# Side-chain replacements in a nanobody against a bacterial fasciclin

The target was a bacterial fasciclin, and the site on it was a largely helical surface bordered by loops. The binder was a nanobody, numbered here sequentially along its chain.

Target sequence: MGDSIVDIAVADGRFTTLVAAVQAAGLAETLAGEGSFTVFAPTDDAFAALPEGTVEGLLNDIPALTDILLYHVVDGAVPAETVVTLDSATTLQGSDVTIEVRDGNVFLNGDVQVIITDIQASNGIIHVIDGVLLPQ

Starting nanobody: QVQLVESGGGLVQAGGSLRLSCAASGSIDRVFYTGWYRQAPGKQRELVAAIASNGRPVYADSVKGRFTISRDNAKNTVYLQMNSLKPGDTAVYYCNLRALRRGRLADYWGQGTQVTVSS

Modelled complex:
């Protein structure tokens, strides 16, 4: 029995802000539920790059927080070898994330880089990113 | 099909109280949150309060300390207790529910209930 996406994020130590946000929005059960997901997981450093007070504001705005978190989730398990063939992916939030490969590196929405790929979970795949994706 | 029915609106004097109810019916996969928005004439719809599926509430600054959101899971009903009402709280109040339906994000709205606070 392998670890779920949420279990891995909790255990890793690099995703404490993401885990707190997921818990504050009440999304932990959804991400542990039926199906398979791909999560583009921002590190704590990625969250720290947001303007001061942004995370605190989102924790007090469940609709906005939910939209942002679901913008990091794609339905189905999408390995990096598939990601690099795509121009975009539609998120659970409903908007697309654009995908570009430059010099062997994957960039989302033009400037957010995928830095670690293909972390396998029991219910999907985690790709680690260096910035927070914001719905366009 | 999913339906949201608001009730509990009406006319009340400043300083008074009202309790809004939002009853949900129909088949929904997973609820992310239920919330209350309001819209006064000529203004944009604004979030008043929301309650996440884990019971955690949030409030707009303008209503903190006066309004309380709660949920009765047995009745599939979310309540907004509105105390110390002010004329500025006059608006149509809408219940909103955000959920997954057939693997996609779905957004459900009630018909609205009028709240009028007289001075």
């Amino acid at each position: 029995m392998g670890d779920s996406i949420v279990d891995i994020a909790v255990a890793d130590g690099r995703f404490t802000t993401l885990v707190a946000a997921v818990q504050a929005a009440g999304l932990a059960e959804t991400l542990a539920g039926e199906g398979s997901f791909t999560v583009f997981a921002p590190t704590d450093d990625a969250f720290a790059a947001l303007p001061e007070g942004t995370v605190e504001g989102l924790l007090n705005d469940i609709p906005a927080l939910t939209d942002i978190l679901l913008y990091h989730v794609v339905d189905g398990a999408v390995p990096a070898e598939t990601v690099v063939t795509l121009d975009s992916a539609t998120t659970l939030q409903g908007s697309d994330v654009t995908i570009e490969v430059r010099d062997g590196n994957v960039f989302l929405n033009g400037d957010v880089q995928v830095i670690i790929t293909d972390i396998q979970a029991s219910n999907g795949i985690i790709h680690v990113i260096d910035g927070v994706l914001l719905p366009q | 099909q999913v339906q949201l029915v608001e009730s509990g609106g009406g006319l009340v004097q400043a300083g008074g109280s009202l309790r809004l109810s939002c009853a949900a019916s129909g088949s929904i996969d997973r609820v992310f949150y239920t919330g209350w928005y309001r819209q006064a004439p000529g203004k944009q719809r604004e979030l008043v309060a929301a309650i996440a599926s884990n019971g955690r509430p949030v409030y707009a600054d303008s209503v903190k300390g006066r309004f309380t959101i709660s949920r009765d899971n047995a009745k599939n009903t979310v309540y907004l207790q509105m105390n110390s009402l002010k004329p500025g709280d006059t608006a149509v109040y809408y219940c909103n529910l955000r959920a997954l339906r057939r693997g996609r994000l779905a957004d459900y709205w009630g018909q609205g209930t009028q709240v009028t606070v007289s001075s």

The nanobody's first binding loop, CDR1, lay against target residues including Leu27, Thr30, Thr66 and Leu70. CDR2 met the target around Gln23 to Gly26 and Leu59 to Pro63, while CDR3 reached Asp67 and Gln93.

All structures and binding effects here were model predictions, and experiments might show otherwise. Each round began from the best design so far, called the working design.

## Round 1: Proline in place of Arg56

With proline in place of Arg56 in CDR2, the binder's predicted hold on the target loosened greatly. Arginine had hydrogen-bonded to the backbone of target Ala24 and Leu59, whereas the variant could not be placed reliably. Proline cannot donate such bonds and may also have distorted the loop. Arg56 stayed.

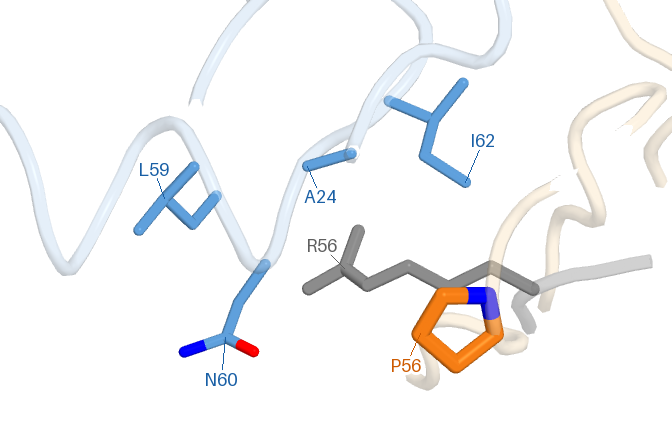
Proline (orange) in place of Arg56 (gray), with the variant laid onto the earlier pose beside target Ala24, Leu59, Asn60 and Ile62 (blue). Dashes in these pictures mark polar contacts in a single prediction; the text follows the consensus of the predictions, so the two can differ.

## Round 2: Lysine in place of Tyr33, alanine in place of Leu100

For this binder, lysine in place of Tyr33 in CDR1 and alanine in place of Leu100 in CDR3 hindered predicted binding. Tyrosine had rested on target Ile62, Pro63 and Thr66, but the pose changed and lysine formed a salt bridge with target Asp75. Position 100 went from grazing target Thr30 to grazing Leu86. Neither replacement could be blamed alone, and neither was kept.

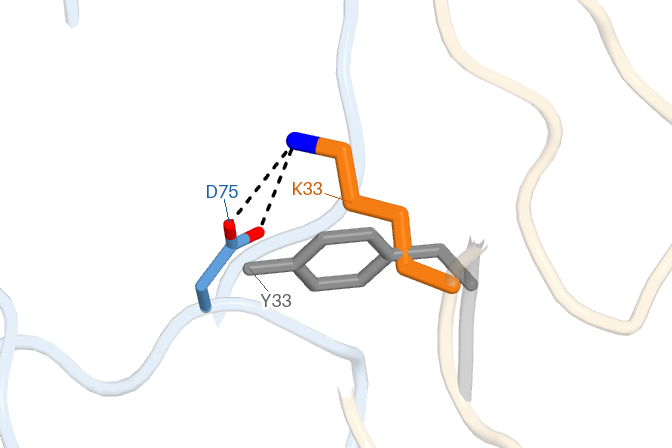
Lysine in place of Tyr33 near target Asp75, with the old binder laid onto the new pose.

## Round 3: Tyrosine in place of Asn54

When tyrosine was put in place of Asn54 in CDR2, modelled recognition of the target deteriorated sharply. Asparagine had hydrogen-bonded to the backbone of target Gln23 and lain against Gly26. No dependable arrangement emerged for the variant, perhaps because the ring was too large to sit so near the target's main chain. Asn54 remained.

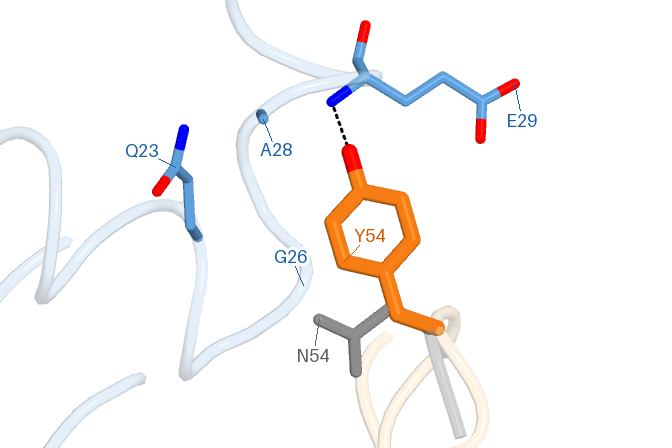
Tyrosine in place of Asn54, with target Gln23, Gly26, Ala28 and Glu29.

## Round 4: Leucine in place of Tyr33

The variant with leucine in place of Tyr33 was predicted to bind far less tightly than the working design. Its position on the target was uncertain, which suggested that leucine could not stand in for the broad ring covering target Ile62, Pro63 and Thr66. Tyrosine was retained.

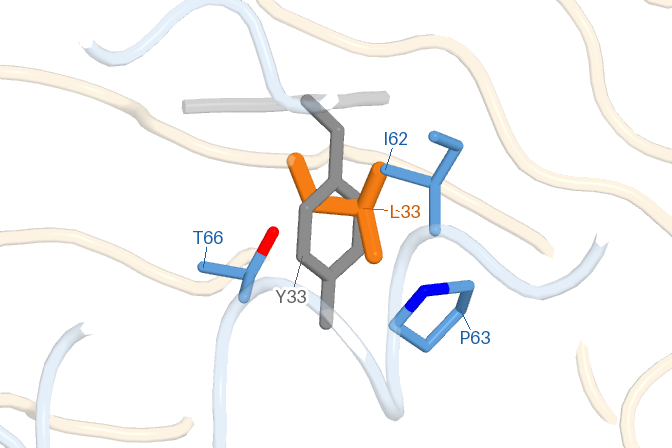
Leucine in place of Tyr33, with target Ile62, Pro63 and Thr66.

## Round 5: Phenylalanine in place of Arg56, asparagine in place of Arg98

Once phenylalanine stood in place of Arg56 and asparagine in place of Arg98, predicted affinity was much lower. Arg56 had bonded to the target backbone at Ala24 and Leu59, and Arg98 in CDR3 had formed a salt bridge with target Asp67. The variant had no convincing placement. Either loss could have been responsible, and both arginines were kept.

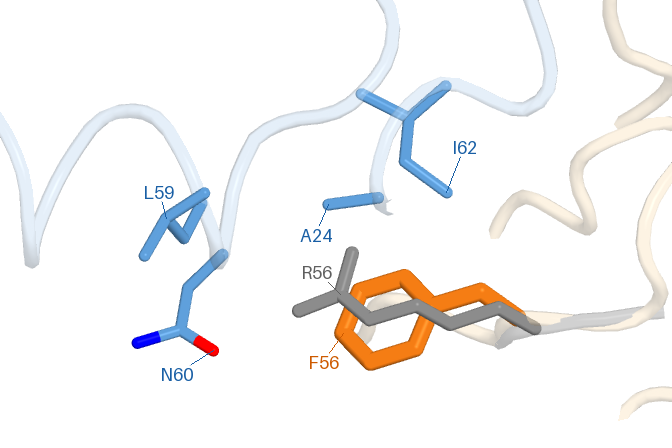
Phenylalanine in place of Arg56, with the variant laid onto the earlier pose beside target Ala24, Leu59, Asn60 and Ile62.

## Round 6: Asparagine in place of Val58

For asparagine in place of Val58 in CDR2, the computed binding verdict was strongly favorable. Valine had simply leaned on target Asn60 and Ile62. Asparagine preserved that packing, extended it to Asp61, and hydrogen-bonded to the backbone of Asn60 and Ile62.

A small amide can satisfy main-chain polar groups as a hydrocarbon cannot, and this probably outweighed the loss of the bond from binder Arg56 to target Ala24. The variant became the working design.

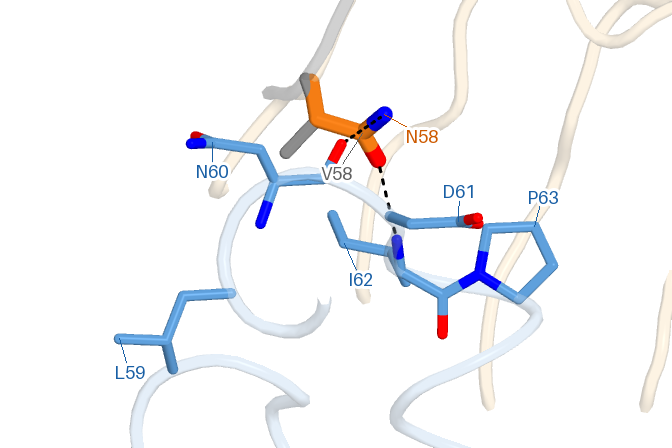
Asparagine in place of Val58, with target Leu59, Asn60, Asp61, Ile62 and Pro63.

## Round 7: Proline in place of Ala52

With proline in place of Ala52 in CDR2, the modelled hold on the target weakened severely. Alanine had sat against target Ile62, but the variant found no trustworthy pose. Proline's rigid ring may have bent the loop that presented the binder's hydrogen-bonding side chains. Ala52 stayed.

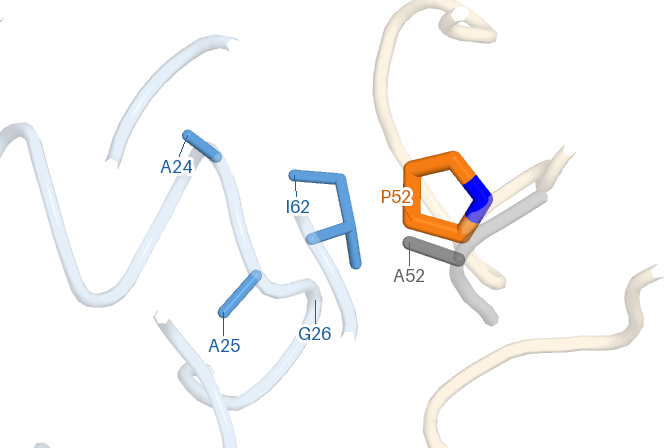
Proline in place of Ala52, with target Ala24, Ala25, Gly26 and Ile62.

## Round 8: Phenylalanine in place of Leu105

For this binder, phenylalanine in place of Leu105 in CDR3 was predicted to be roughly binding-neutral. Leucine had contacted target Leu70 and Gln93, whereas the ring lay on Leu92, and binder Arg56 regained its bond to target Ala24. One set of contacts seemed to have been traded for another of similar worth, and the working design kept leucine.

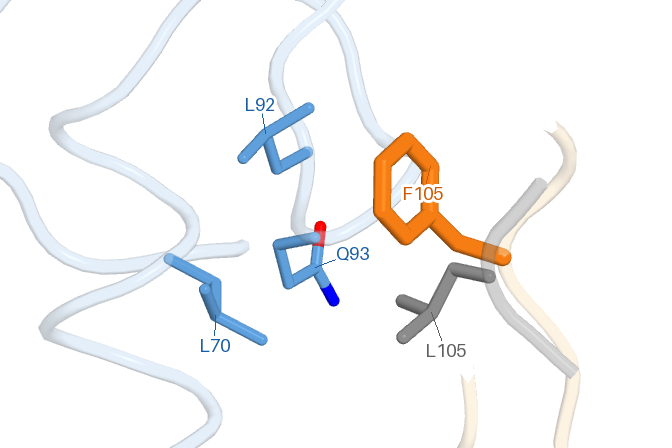
Phenylalanine in place of Leu105, with target Leu70, Leu92 and Gln93.

## Round 9: Leucine in place of both Phe32 and Arg101

When leucine was put in place of both Phe32 in CDR1 and Arg101 in CDR3, predicted recognition improved. Phenylalanine had pressed against target Leu27, Thr66 and Leu70, while Leu32 only brushed these residues, Ala25 and Thr30. Position 101 made no lasting contact before or after, and the bond from binder Arg56 to target Ala24 returned.

The contacts did not clearly explain the gain, and neither replacement could take sole credit. Both were carried forward.

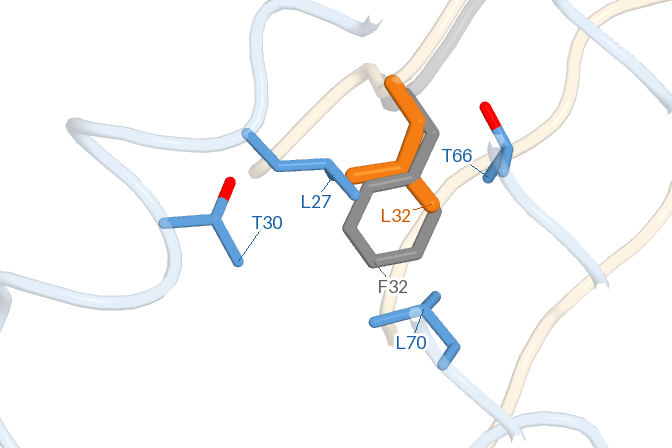
Leucine in place of Phe32, with target Leu27, Thr30, Thr66 and Leu70.

## Round 10: Tryptophan in place of Leu32

The complex with tryptophan in place of Leu32 was computed to be far less tight than that of the working design. Tryptophan made fuller contact with target Leu27, Thr30 and Leu70, but binder Leu100 lost its packing against target Leu92. The bulky ring may have gained local contact at the expense of the fit elsewhere. Leu32 remained.

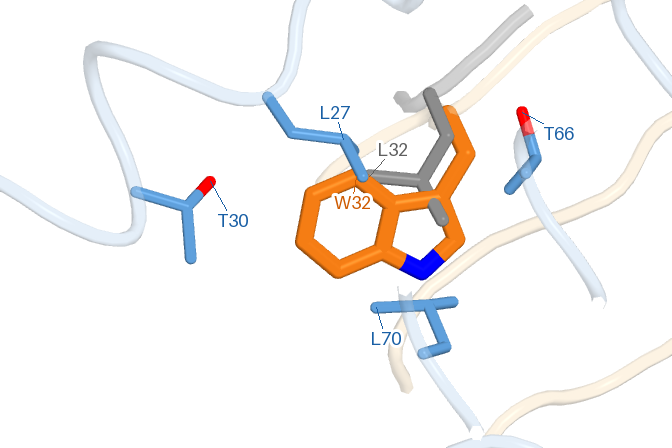
Tryptophan in place of Leu32, with target Leu27, Thr30, Thr66 and Leu70.

## Round 11: Isoleucine in place of Tyr33

Once isoleucine stood in place of Tyr33, expected affinity was lower. Like tyrosine, it touched target Ile62, Pro63 and Thr66. Binder Arg56 even gained contact with target Ile62, and Arg98 a hydrogen bond to the backbone of target Pro63. The contacts thus left the decline unexplained, although a flat ring may have covered this patch better. Tyr33 stayed.

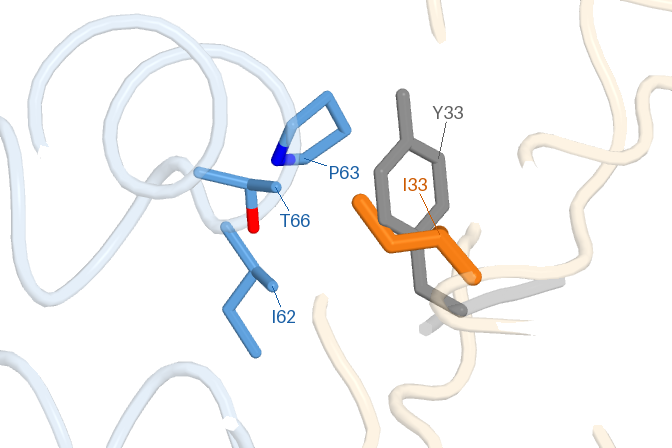
Isoleucine in place of Tyr33, with target Ile62, Pro63 and Thr66.

## Round 12: Histidine in place of Asn58

For histidine in place of Asn58, the predicted binding verdict was strongly unfavorable. Histidine still lay against target Asn60, Asp61 and Ile62 and bonded to the Asn60 backbone. The bond to Ile62 disappeared, however, as did that from binder Arg56 to target Ala24. The ring apparently could not reproduce the amide's geometry, and Asn58 was retained.

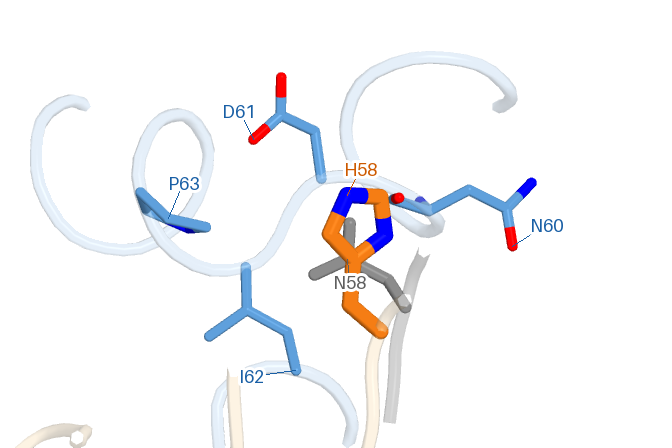
Histidine in place of Asn58, with target Asn60, Asp61, Ile62 and Pro63.

## Round 13: Alanine in place of Leu105

With alanine in place of Leu105, the binder's predicted hold tightened. By this stage leucine both contacted target Leu70 and Gln93 and shared a main-chain hydrogen bond with target Leu92. Alanine kept only that bond, which needs no side-chain atoms. The lost packing was presumably worth little, and a smaller residue may have let CDR3 settle more easily. Ala105 entered the working design.

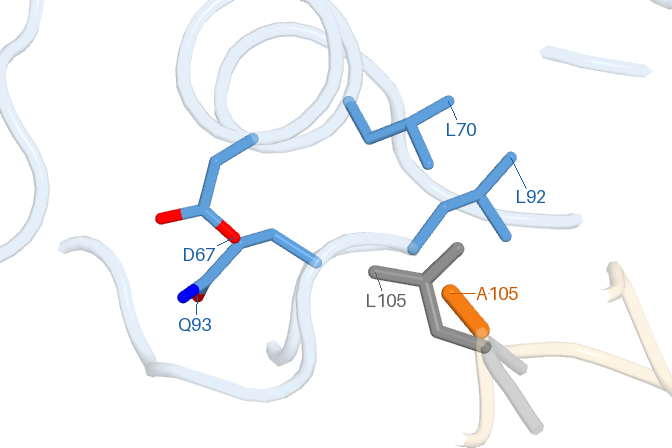
Alanine in place of Leu105, with target Asp67, Leu70, Leu92 and Gln93.

## Round 14: Phenylalanine in place of Asn58, leucine in place of Arg98

For this binder, phenylalanine in place of Asn58 and leucine in place of Arg98 greatly hindered modelled binding. Phenylalanine covered target Asn60, Asp61 and Ile62 without asparagine's hydrogen bonds. Leucine gave up the salt bridge to target Asp67 and merely skimmed Thr66 and Leu70, while binder Leu32 lost its packing on Thr66. The missing polar interactions were a likely cause, though their shares could not be separated. Both replacements were discarded.

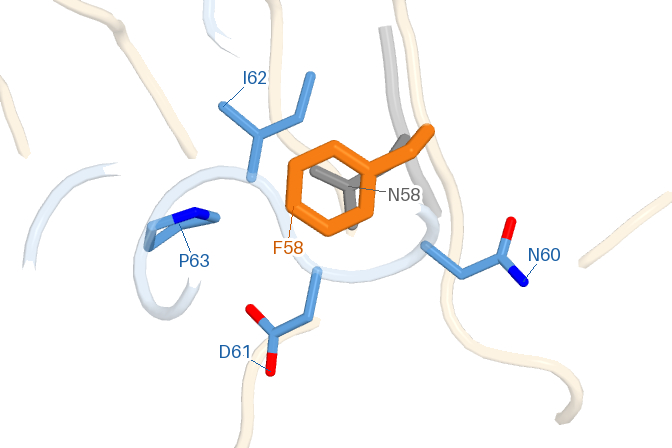
Phenylalanine in place of Asn58, with target Asn60, Asp61, Ile62 and Pro63.

## Round 15: Lysine in place of Ala105

When lysine was put in place of Ala105, computed recognition deteriorated. Lysine kept the main-chain bond to target Leu92 and added a salt bridge with Asp67 and contact with Gln93. Binder Arg30 also gained a bond to the backbone of target Glu34. These gains did not explain the result, but confining a flexible, charged chain near binder Arg98 may have been costly. Ala105 stayed.

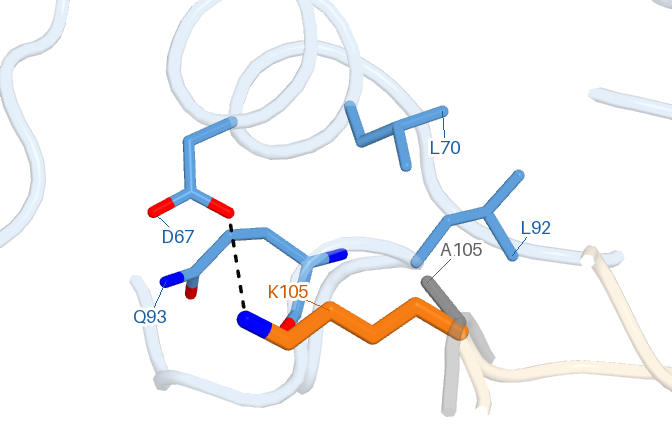
Lysine in place of Ala105, with target Asp67, Leu70, Leu92 and Gln93.

## Round 16: Arginine in place of Ala106

The variant with arginine in place of Ala106 in CDR3 was predicted to bind about as tightly as the working design. Neither side chain touched the target consistently, which probably explained why the added size and charge mattered so little. The replacement was not adopted.

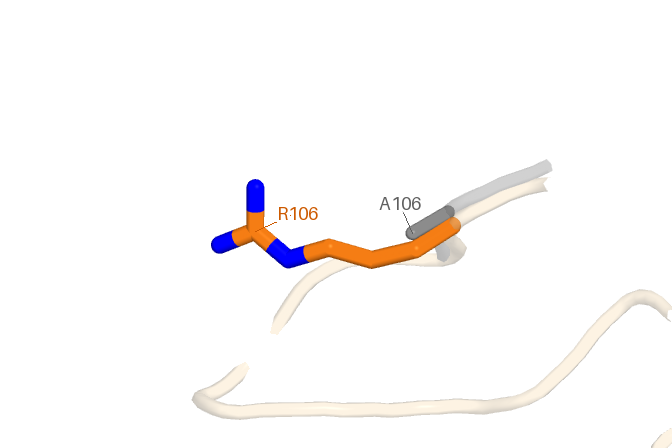
Arginine in place of Ala106, with no target residue near enough to be drawn.

## The final design and what the target favored

The best design was that of round 13, with leucine in place of Phe32 and Arg101, asparagine in place of Val58, and alanine in place of Leu105. It was predicted to bind far better than the starting nanobody, and its interface was modelled with confidence.

Final nanobody: QVQLVESGGGLVQAGGSLRLSCAASGSIDRVLYTGWYRQAPGKQRELVAAIASNGRPNYADSVKGRFTISRDNAKNTVYLQMNSLKPGDTAVYYCNLRALLRGRAADYWGQGTQVTVSS

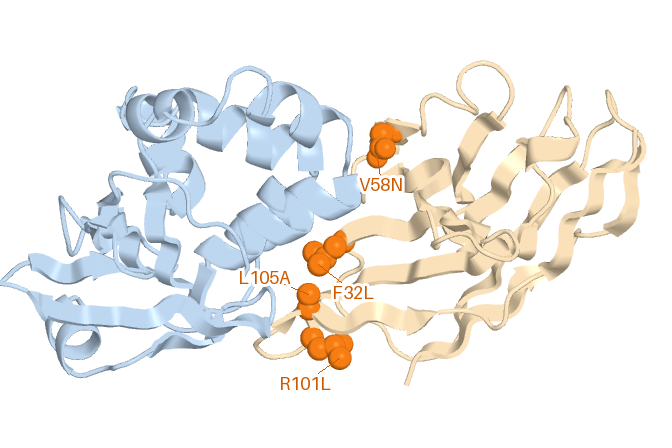
The final complex, with the target pale blue, the binder pale orange and the side chains that differ from the start as orange spheres.

The predictions favored a CDR2 whose polar side chains met the target's backbone: Ser53 at Gly26, Asn54 at Gln23, Arg56 at Ala24 and Leu59, and especially Asn58 at Asn60 and Ile62. Beside these bonds, binder Tyr33, Leu47, Ala50 and Ala52 covered the nonpolar patch at target Ile62 and Pro63, where tyrosine outperformed both leucine and isoleucine at position 33.

In CDR3, the favored design paired Arg98 with target Asp67, although that arginine was never replaced alone. Binder Leu100 and Arg104 rested on target Leu92, and a small residue served best at position 105, where the main chain made the bond. In CDR1, position 32 accommodated a medium-sized leucine, whose benefit was seen only together with Leu101.

The predictions disfavored proline at binder positions 52 and 56, rings in place of the asparagines at 54 and 58, tryptophan at 32 and lysine at 105. Overall, they rewarded well-placed hydrogen bonds from CDR2 to the target's backbone more than added bulk or a longer list of contacts.